# Fitting an antibody to the B5 domain

A phenylalanine marked our site, sitting in a loop with a tryptophan, an arginine and acidic residues for neighbours. It belonged to the B5 domain of the phenylalanine--tRNA ligase beta subunit from Haemophilus ducreyi, and our binder was an antibody Fv. Every structure and outcome here was a computational prediction, and none came from an assay.

The target sequence: PKQPIIRLRRTKLDSVIGHYIEDRLVTDILVRLGLNVTCENDGWIATVPSWRFDLEIEEDLIEEIARIYGYNRIPN

The starting binder: VH: QITLKESGPTLVKPTQTLTLTCTVSGFSPTRNYDNWIRQPPGKALEWLGVIYYKGKKLYNAAFMSRLTITKDNSKNQVVLTMNNMDPVDTATYYCARAYRRPGKGSLQYWGQGTLVTVSS VL: DIQMTQSPSSLSASVGDRVTITCKASQDIILKLAWYQQKPGKAPKLLIYDAGRRHTGVPDRFSGSGYGTDFTFTISSLQPEDIATYFCQQAFSTKATFGQGTKLEIK

Backbone model:
Amino acid sequence: PKQPIIRLRRTKLDSVIGHYIEDRLVTDILVRLGLNVTCENDGWIATVPSWRFDLEIEEDLIEEIARIYGYNRIPN
Amino acid sequence: QITLKESGPTLVKPTQTLTLTCTVSGFSPTRNYDNWIRQPPGKALEWLGVIYYKGKKLYNAAFMSRLTITKDNSKNQVVLTMNNMDPVDTATYYCARAYRRPGKGSLQYWGQGTLVTVSS
Amino acid sequence: DIQMTQSPSSLSASVGDRVTITCKASQDIILKLAWYQQKPGKAPKLLIYDAGRRHTGVPDRFSGSGYGTDFTFTISSLQPEDIATYFCQQAFSTKATFGQGTKLEIK
């Protein structure tokens, strides 16, 4: 397979963001980024389309989530 | 800070192959994305393709049958090869570099451009 | 591929005027839009990234906004040195695409 797979851990996301973001919102953000997403008990498995070279590692996904979440300024 | 400079022929005859080299100078983060973009006189920018620092490539579908982009990290050079040139390919050719930050995918650094004229 | 439709194609304004240019994406690109200034005979220069963030050294009179598919670029008070063509670019896909450009002239 030529498409990278990135595992995003709930614990790493929470640690970096400093907020809990509900699973449904995280999944929605990832899907809007063009990823094919499977939600798991402790995170997400994201398959990266060939036209998104910029998404290689977990930190890349966390950065995108942080940017989009911060844009909305949702207090939690 | 980095500098990009395009070099190669400025006049090419129809059917010939164009080879342009983009040389990158200065300090550079590892994760970079080098693009070739052209601009026909008086017209909009056309993206041709990108090569990622690990060597993976994407091309504009309109050009992919005759377009090759390669990269030599040891020489800090990105090379565009475009086969079967036609007068409609007359344009200024730019290389441009993007990084993860700021604004992933935004073209932060551009070469000065080189005008390539395709004429018999 | 993601198409970017920019309007107007040309614009004539006076020094001091507020100038607004729009860019529409053929699909949701969230905030992944950049704006460039290109003066005659020069390479494009990045002004705005991520829809509304100014690149380093860009004057405050340049701003951007929008999300999803509809984006706006504004020059709050036009200066003589702002004569240029302005382009939007989607940065959502690694396959970059550009708007057609807006040629800005002084009356």

HC and LC denote the binder's heavy and light chains, numbered sequentially along each chain. Each round changed the best design so far, which we will call the baseline.

## 1. LC F92E

We began with LC F92E, in CDR-L3. The phenylalanine rested against target R32, L33 and W51, and its backbone hydrogen-bonded to R52. The change was predicted to be roughly neutral for binding. Glutamate formed a salt bridge with target R52, perhaps offsetting the lost packing.

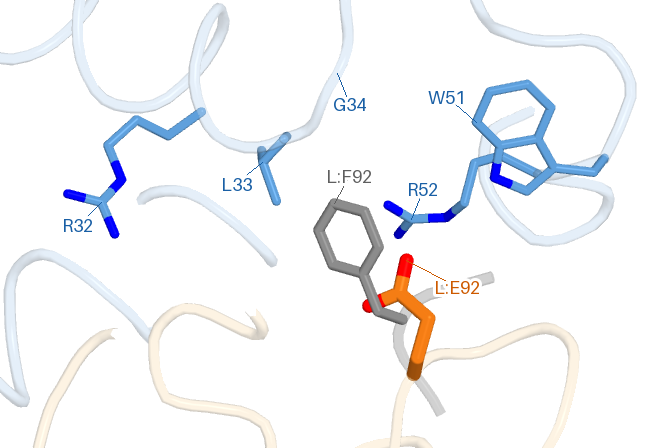
LC F92E with target R32, L33, G34, W51 and R52, showing the old side chain in gray, the new in orange and target residues in blue. Here and below, any dashes link polar atoms that lie close in one sampled model; some don't hold up in repeat predictions, and the text doesn't count them.

## 2. LC K95H

LC K95H replaced a CDR-L3 lysine that had no steady contact with the target. Its computed effect on binding was unfavorable. The complex could not be modelled with confidence, and the contacts did not explain the loss.

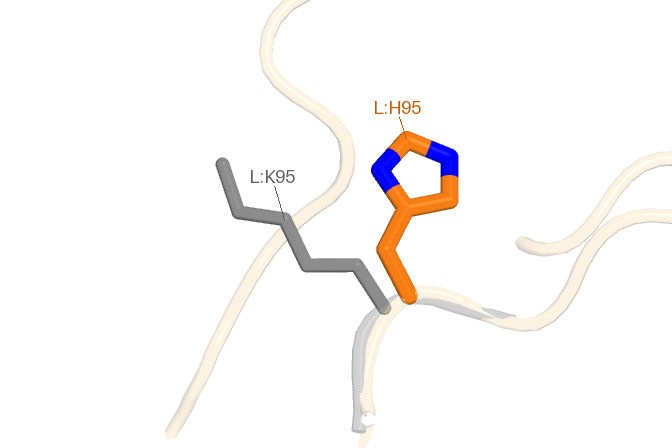
LC K95H, with no target residue near enough to draw.

## 3. LC D28N

In CDR-L1, LC D28N neutralized an aspartate that formed a salt bridge with target R32. According to the prediction, the variant bound worse than the baseline. No reliable structure emerged, but the charge pair probably mattered, since asparagine has nearly the same shape.

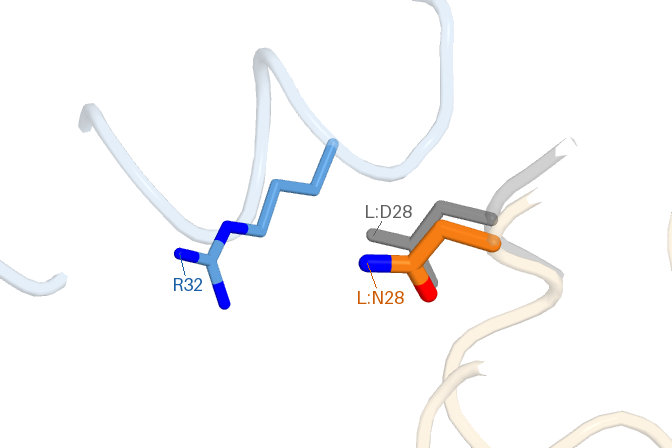
LC D28N beside target R32.

## 4. LC to HC: HC L58I

HC L58I altered a CDR-H2 leucine lying against target F53. For predicted binding, the result was a loss. The variant's placement was uncertain, though moving the branch nearer the backbone may have spoiled the fit against the ring.

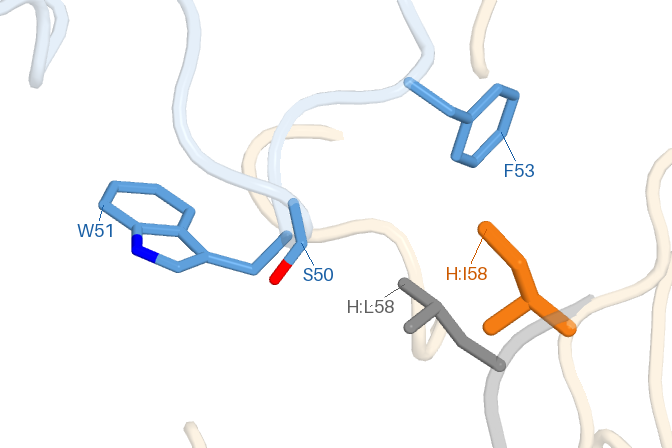
HC L58I with target S50, W51 and F53.

## 5. HC Y33K

Next came HC Y33K, in CDR-H1, where tyrosine leaned on target D54. The modelled grip was looser than before. No dependable pose was found. Lysine offered an opposite charge to the aspartate, but perhaps could not replace a flat ring.

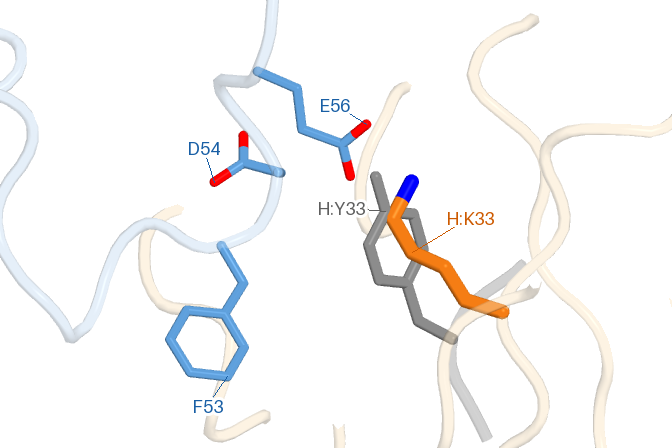
HC Y33K with target F53, D54 and E56.

## 6. HC R100Y

HC R100Y replaced a CDR-H3 arginine that made salt bridges with target D60 and E63. Bearing this change, the binder was expected to bind with about unchanged strength. Tyrosine lay against target D54 and D60 and hydrogen-bonded to D60, apparently an even trade. The baseline kept arginine.

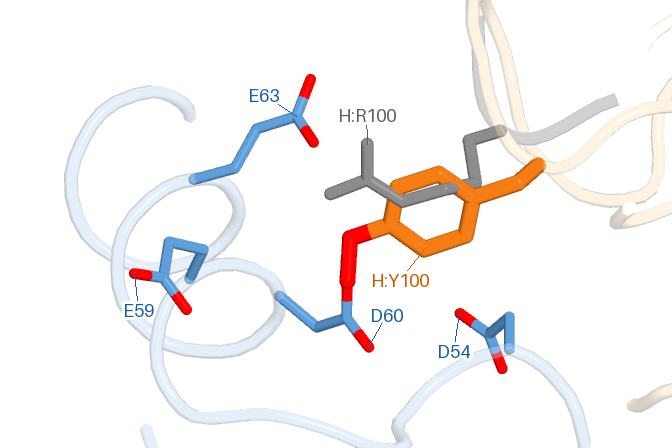
HC R100Y with target D54, E59, D60 and E63.

## 7. HC Y33R

HC Y33R brought us back to the tyrosine touching target D54. Relative to the baseline, it was predicted to be detrimental to binding. The bound arrangement was uncertain, but two basic replacements now suggested that charge could not substitute for the ring.

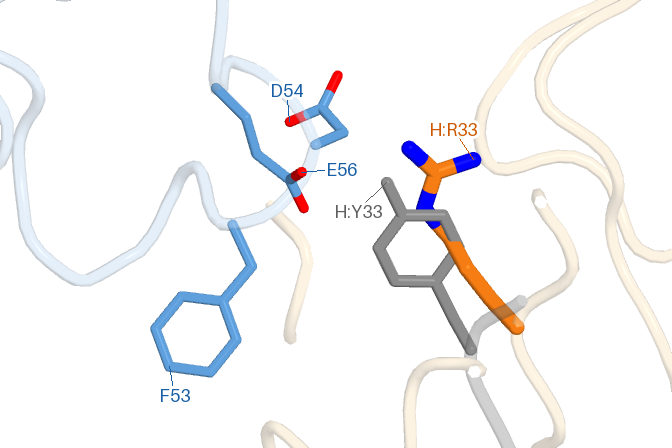
HC Y33R near target F53, D54 and E56.

## 8. HC Y33F

HC Y33F removed only the hydroxyl from that same tyrosine beside target D54. The computed effect on binding was essentially null. Phenylalanine contacted target F53 and D54. Together, the three variants implied that the ring mattered and the hydroxyl was dispensable.

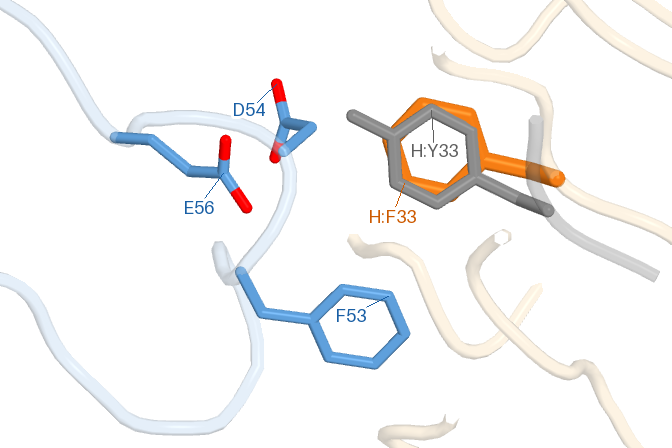
HC Y33F alongside target F53, D54 and E56.

## 9. LC S93I

LC S93I enlarged a CDR-L3 serine that nestled against target W51. The prediction had this variant binding worse than the baseline, which was still the starting design. Without a trustworthy structure, we could only suspect that a branched side chain crowded the loop.

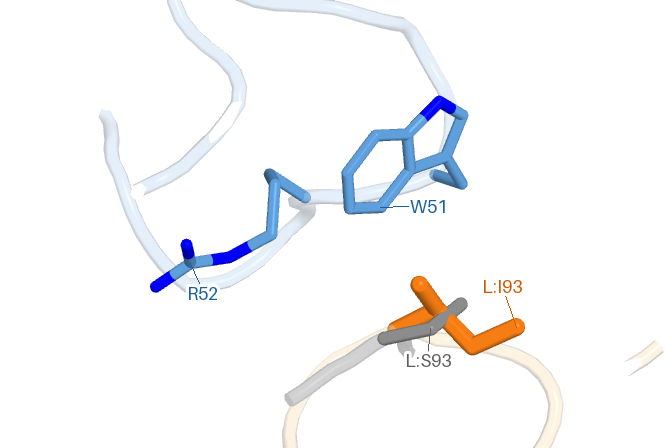
LC S93I with target W51 and R52.

## 10. HC K104R

In CDR-H3, HC K104R replaced a lysine that touched target D54 and made salt bridges with D54 and E64. In predicted binding, the result was a large gain, and this became the baseline.

Arginine paired with target D54, D60, E63 and E64 and hydrogen-bonded to the D54 backbone. Its broad guanidinium group can donate hydrogen bonds in several directions, which probably suited this acidic cluster enough to outweigh the nearby positive charges of target R52 and R67. New hydrogen bonds also joined the HC P102 backbone to target R67, and LC Y67 to target N72.

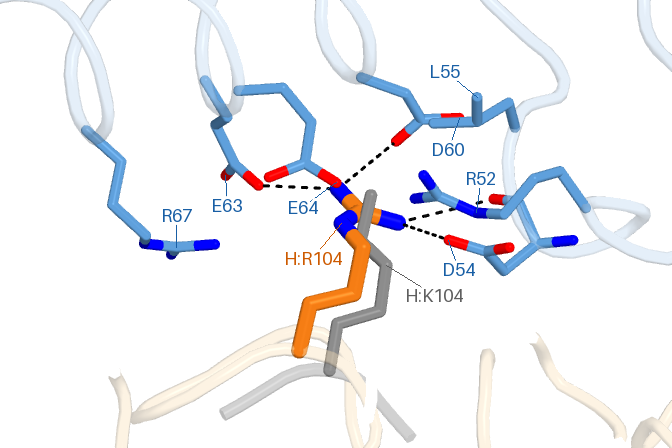
HC K104R among target R52, D54, L55, D60, E63, E64 and R67.

## 11. LC D50N

LC D50N took the charge off a CDR-L2 aspartate that lay against target R67 in a salt bridge. The computed grip was looser than before. Asparagine only grazed R67, and the HC P102 backbone lost its hydrogen bond to that residue. The aspartate had plausibly held the arginine in position.

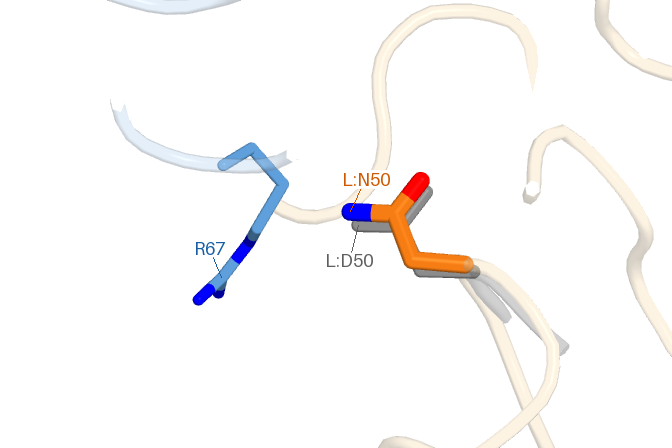
LC D50N beside target R67.

## 12. LC F92Y

LC F92Y added a hydroxyl to the ring resting on target R32, L33 and W51. With it, the binder was predicted to bind more strongly, and the change joined HC K104R in the baseline. Tyrosine stayed against target L33 and W51 while hydrogen-bonding to the R32 backbone. Unlike glutamate earlier, it added a polar contact while keeping a ring, which likely explained the difference.

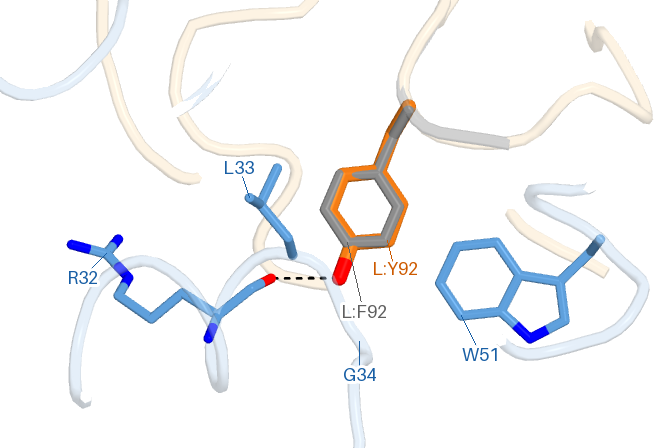
LC F92Y with target R32, L33, G34 and W51.

## 13. HC K56F

HC K56F exchanged a CDR-H2 lysine that ran alongside target F53. It was computed to be about neutral for binding and was not kept. Phenylalanine touched the same ring, suggesting that either side chain supplied enough nonpolar surface.

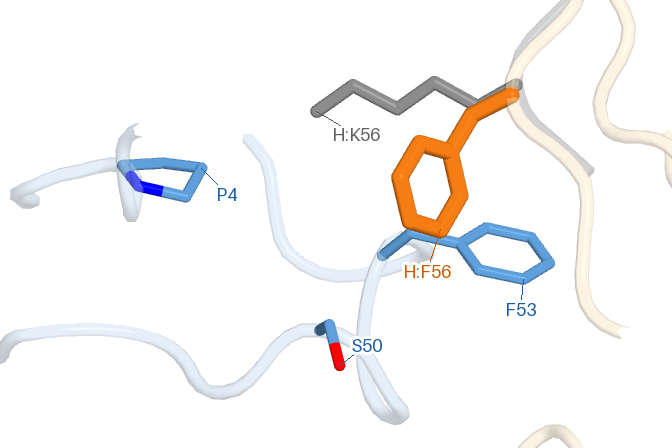
HC K56F with target P4, S50 and F53.

## 14. HC R104K

With LC Y92 now present, HC R104K put lysine back where arginine engaged target D54, D60, E63 and E64. The predicted effect on binding was strongly unfavorable, so arginine stayed. Lysine kept the salt bridges to target D54 and E64, but lost those to D60 and E63, along with the backbone hydrogen bond. Since the charge was the same, arginine's shape and reach seemed responsible.

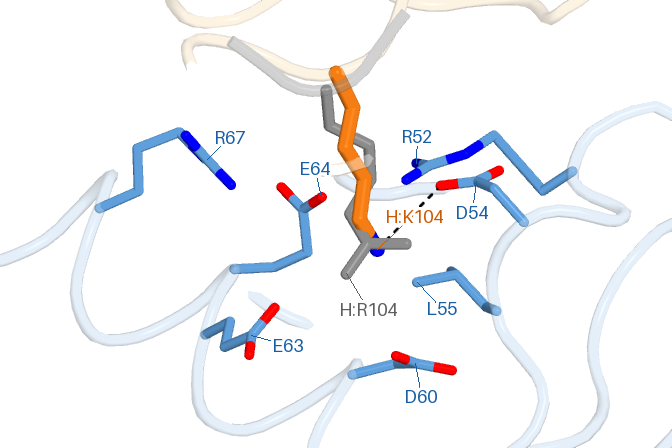
HC R104K among target R52, D54, L55, D60, E63, E64 and R67.

## 15. LC T94N

LC T94N changed a CDR-L3 threonine that touched target W51 and D54 and hydrogen-bonded to the W51 backbone. According to the prediction, the variant bound better, and it became the baseline. Asparagine preserved the backbone-to-backbone bond with target W51, lay along W51, R52 and F53, and hydrogen-bonded to D54 and the F53 backbone. Its amide, both donor and acceptor, probably matched this loop's polar groups better.

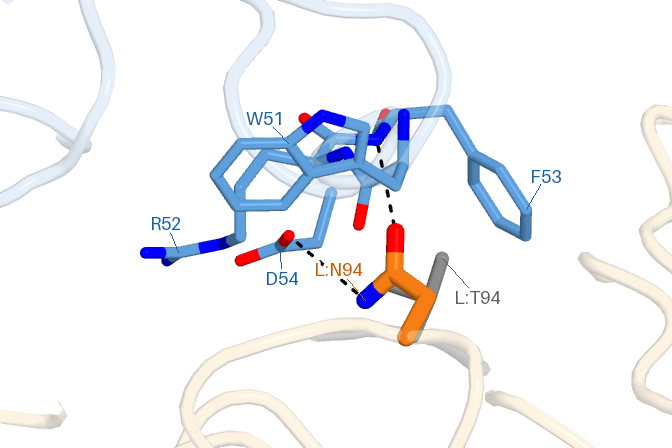
LC T94N with target W51, R52, F53 and D54.

## 16. LC N94G

LC N94G removed the side chain of that asparagine, which contacted the target loop from W51 to D54. For modelled binding, the result was a loss relative to the baseline. Glycine scarcely reached target W51, and HC Y33 and HC V50 lost their packing against target F53. The missing amide and a more flexible backbone may both have contributed.

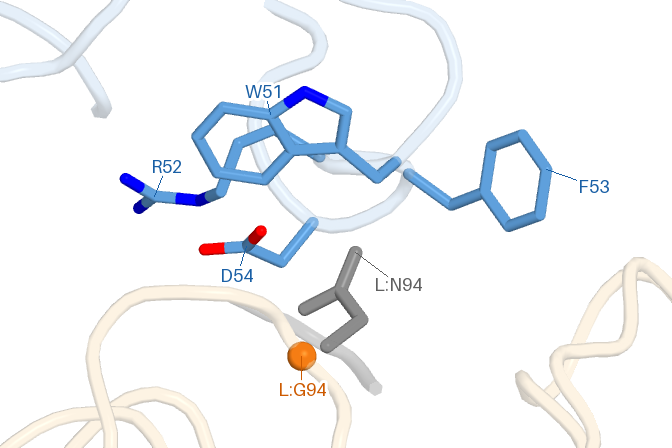
LC N94G near target W51, R52, F53 and D54.

## What this target wanted

The best design carried HC K104R + LC F92Y + LC T94N. It was predicted to bind far better than the start, with a confidently modelled interface.

Its sequence: VH: QITLKESGPTLVKPTQTLTLTCTVSGFSPTRNYDNWIRQPPGKALEWLGVIYYKGKKLYNAAFMSRLTITKDNSKNQVVLTMNNMDPVDTATYYCARAYRRPGRGSLQYWGQGTLVTVSS VL: DIQMTQSPSSLSASVGDRVTITCKASQDIILKLAWYQQKPGKAPKLLIYDAGRRHTGVPDRFSGSGYGTDFTFTISSLQPEDIATYFCQQAYSNKATFGQGTKLEIK

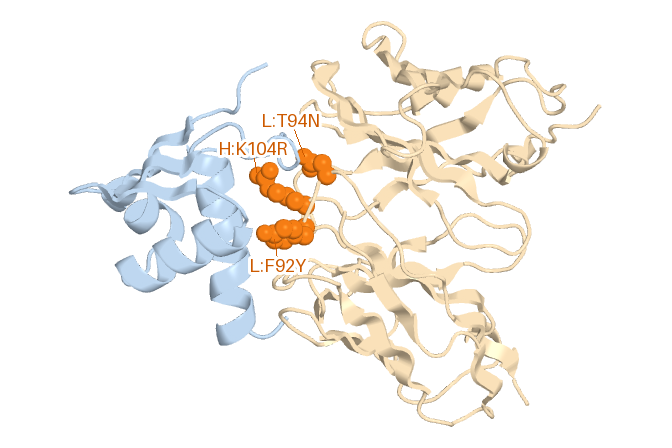
The whole final complex, with the target pale blue, the binder pale orange and side chains differing from the start as orange spheres.

Above all, the predictions favored arginine at HC 104, facing target D54, D60, E63 and E64, while HC R31, R100 and R101 made further salt bridges to the acidic surface. Opposite target R32 and R67, they favored the negative charges of LC D28 and LC D50.

Around target W51 and F53, they favored a ring with a hydroxyl at LC 92, a small serine at LC 93, an amide at LC 94, an aromatic ring at HC 33 and leucine at HC 58. HC 56 and HC 100 each tolerated an aromatic replacement.

The predictions argued against lysine at HC 104, basic residues at HC 33, neutralizing either LC aspartate, isoleucine at HC 58 or LC 93, glycine at LC 94 and histidine at LC 95. The changes they rewarded kept most of a residue's contacts and added polar ones, including hydrogen bonds to the target's backbone.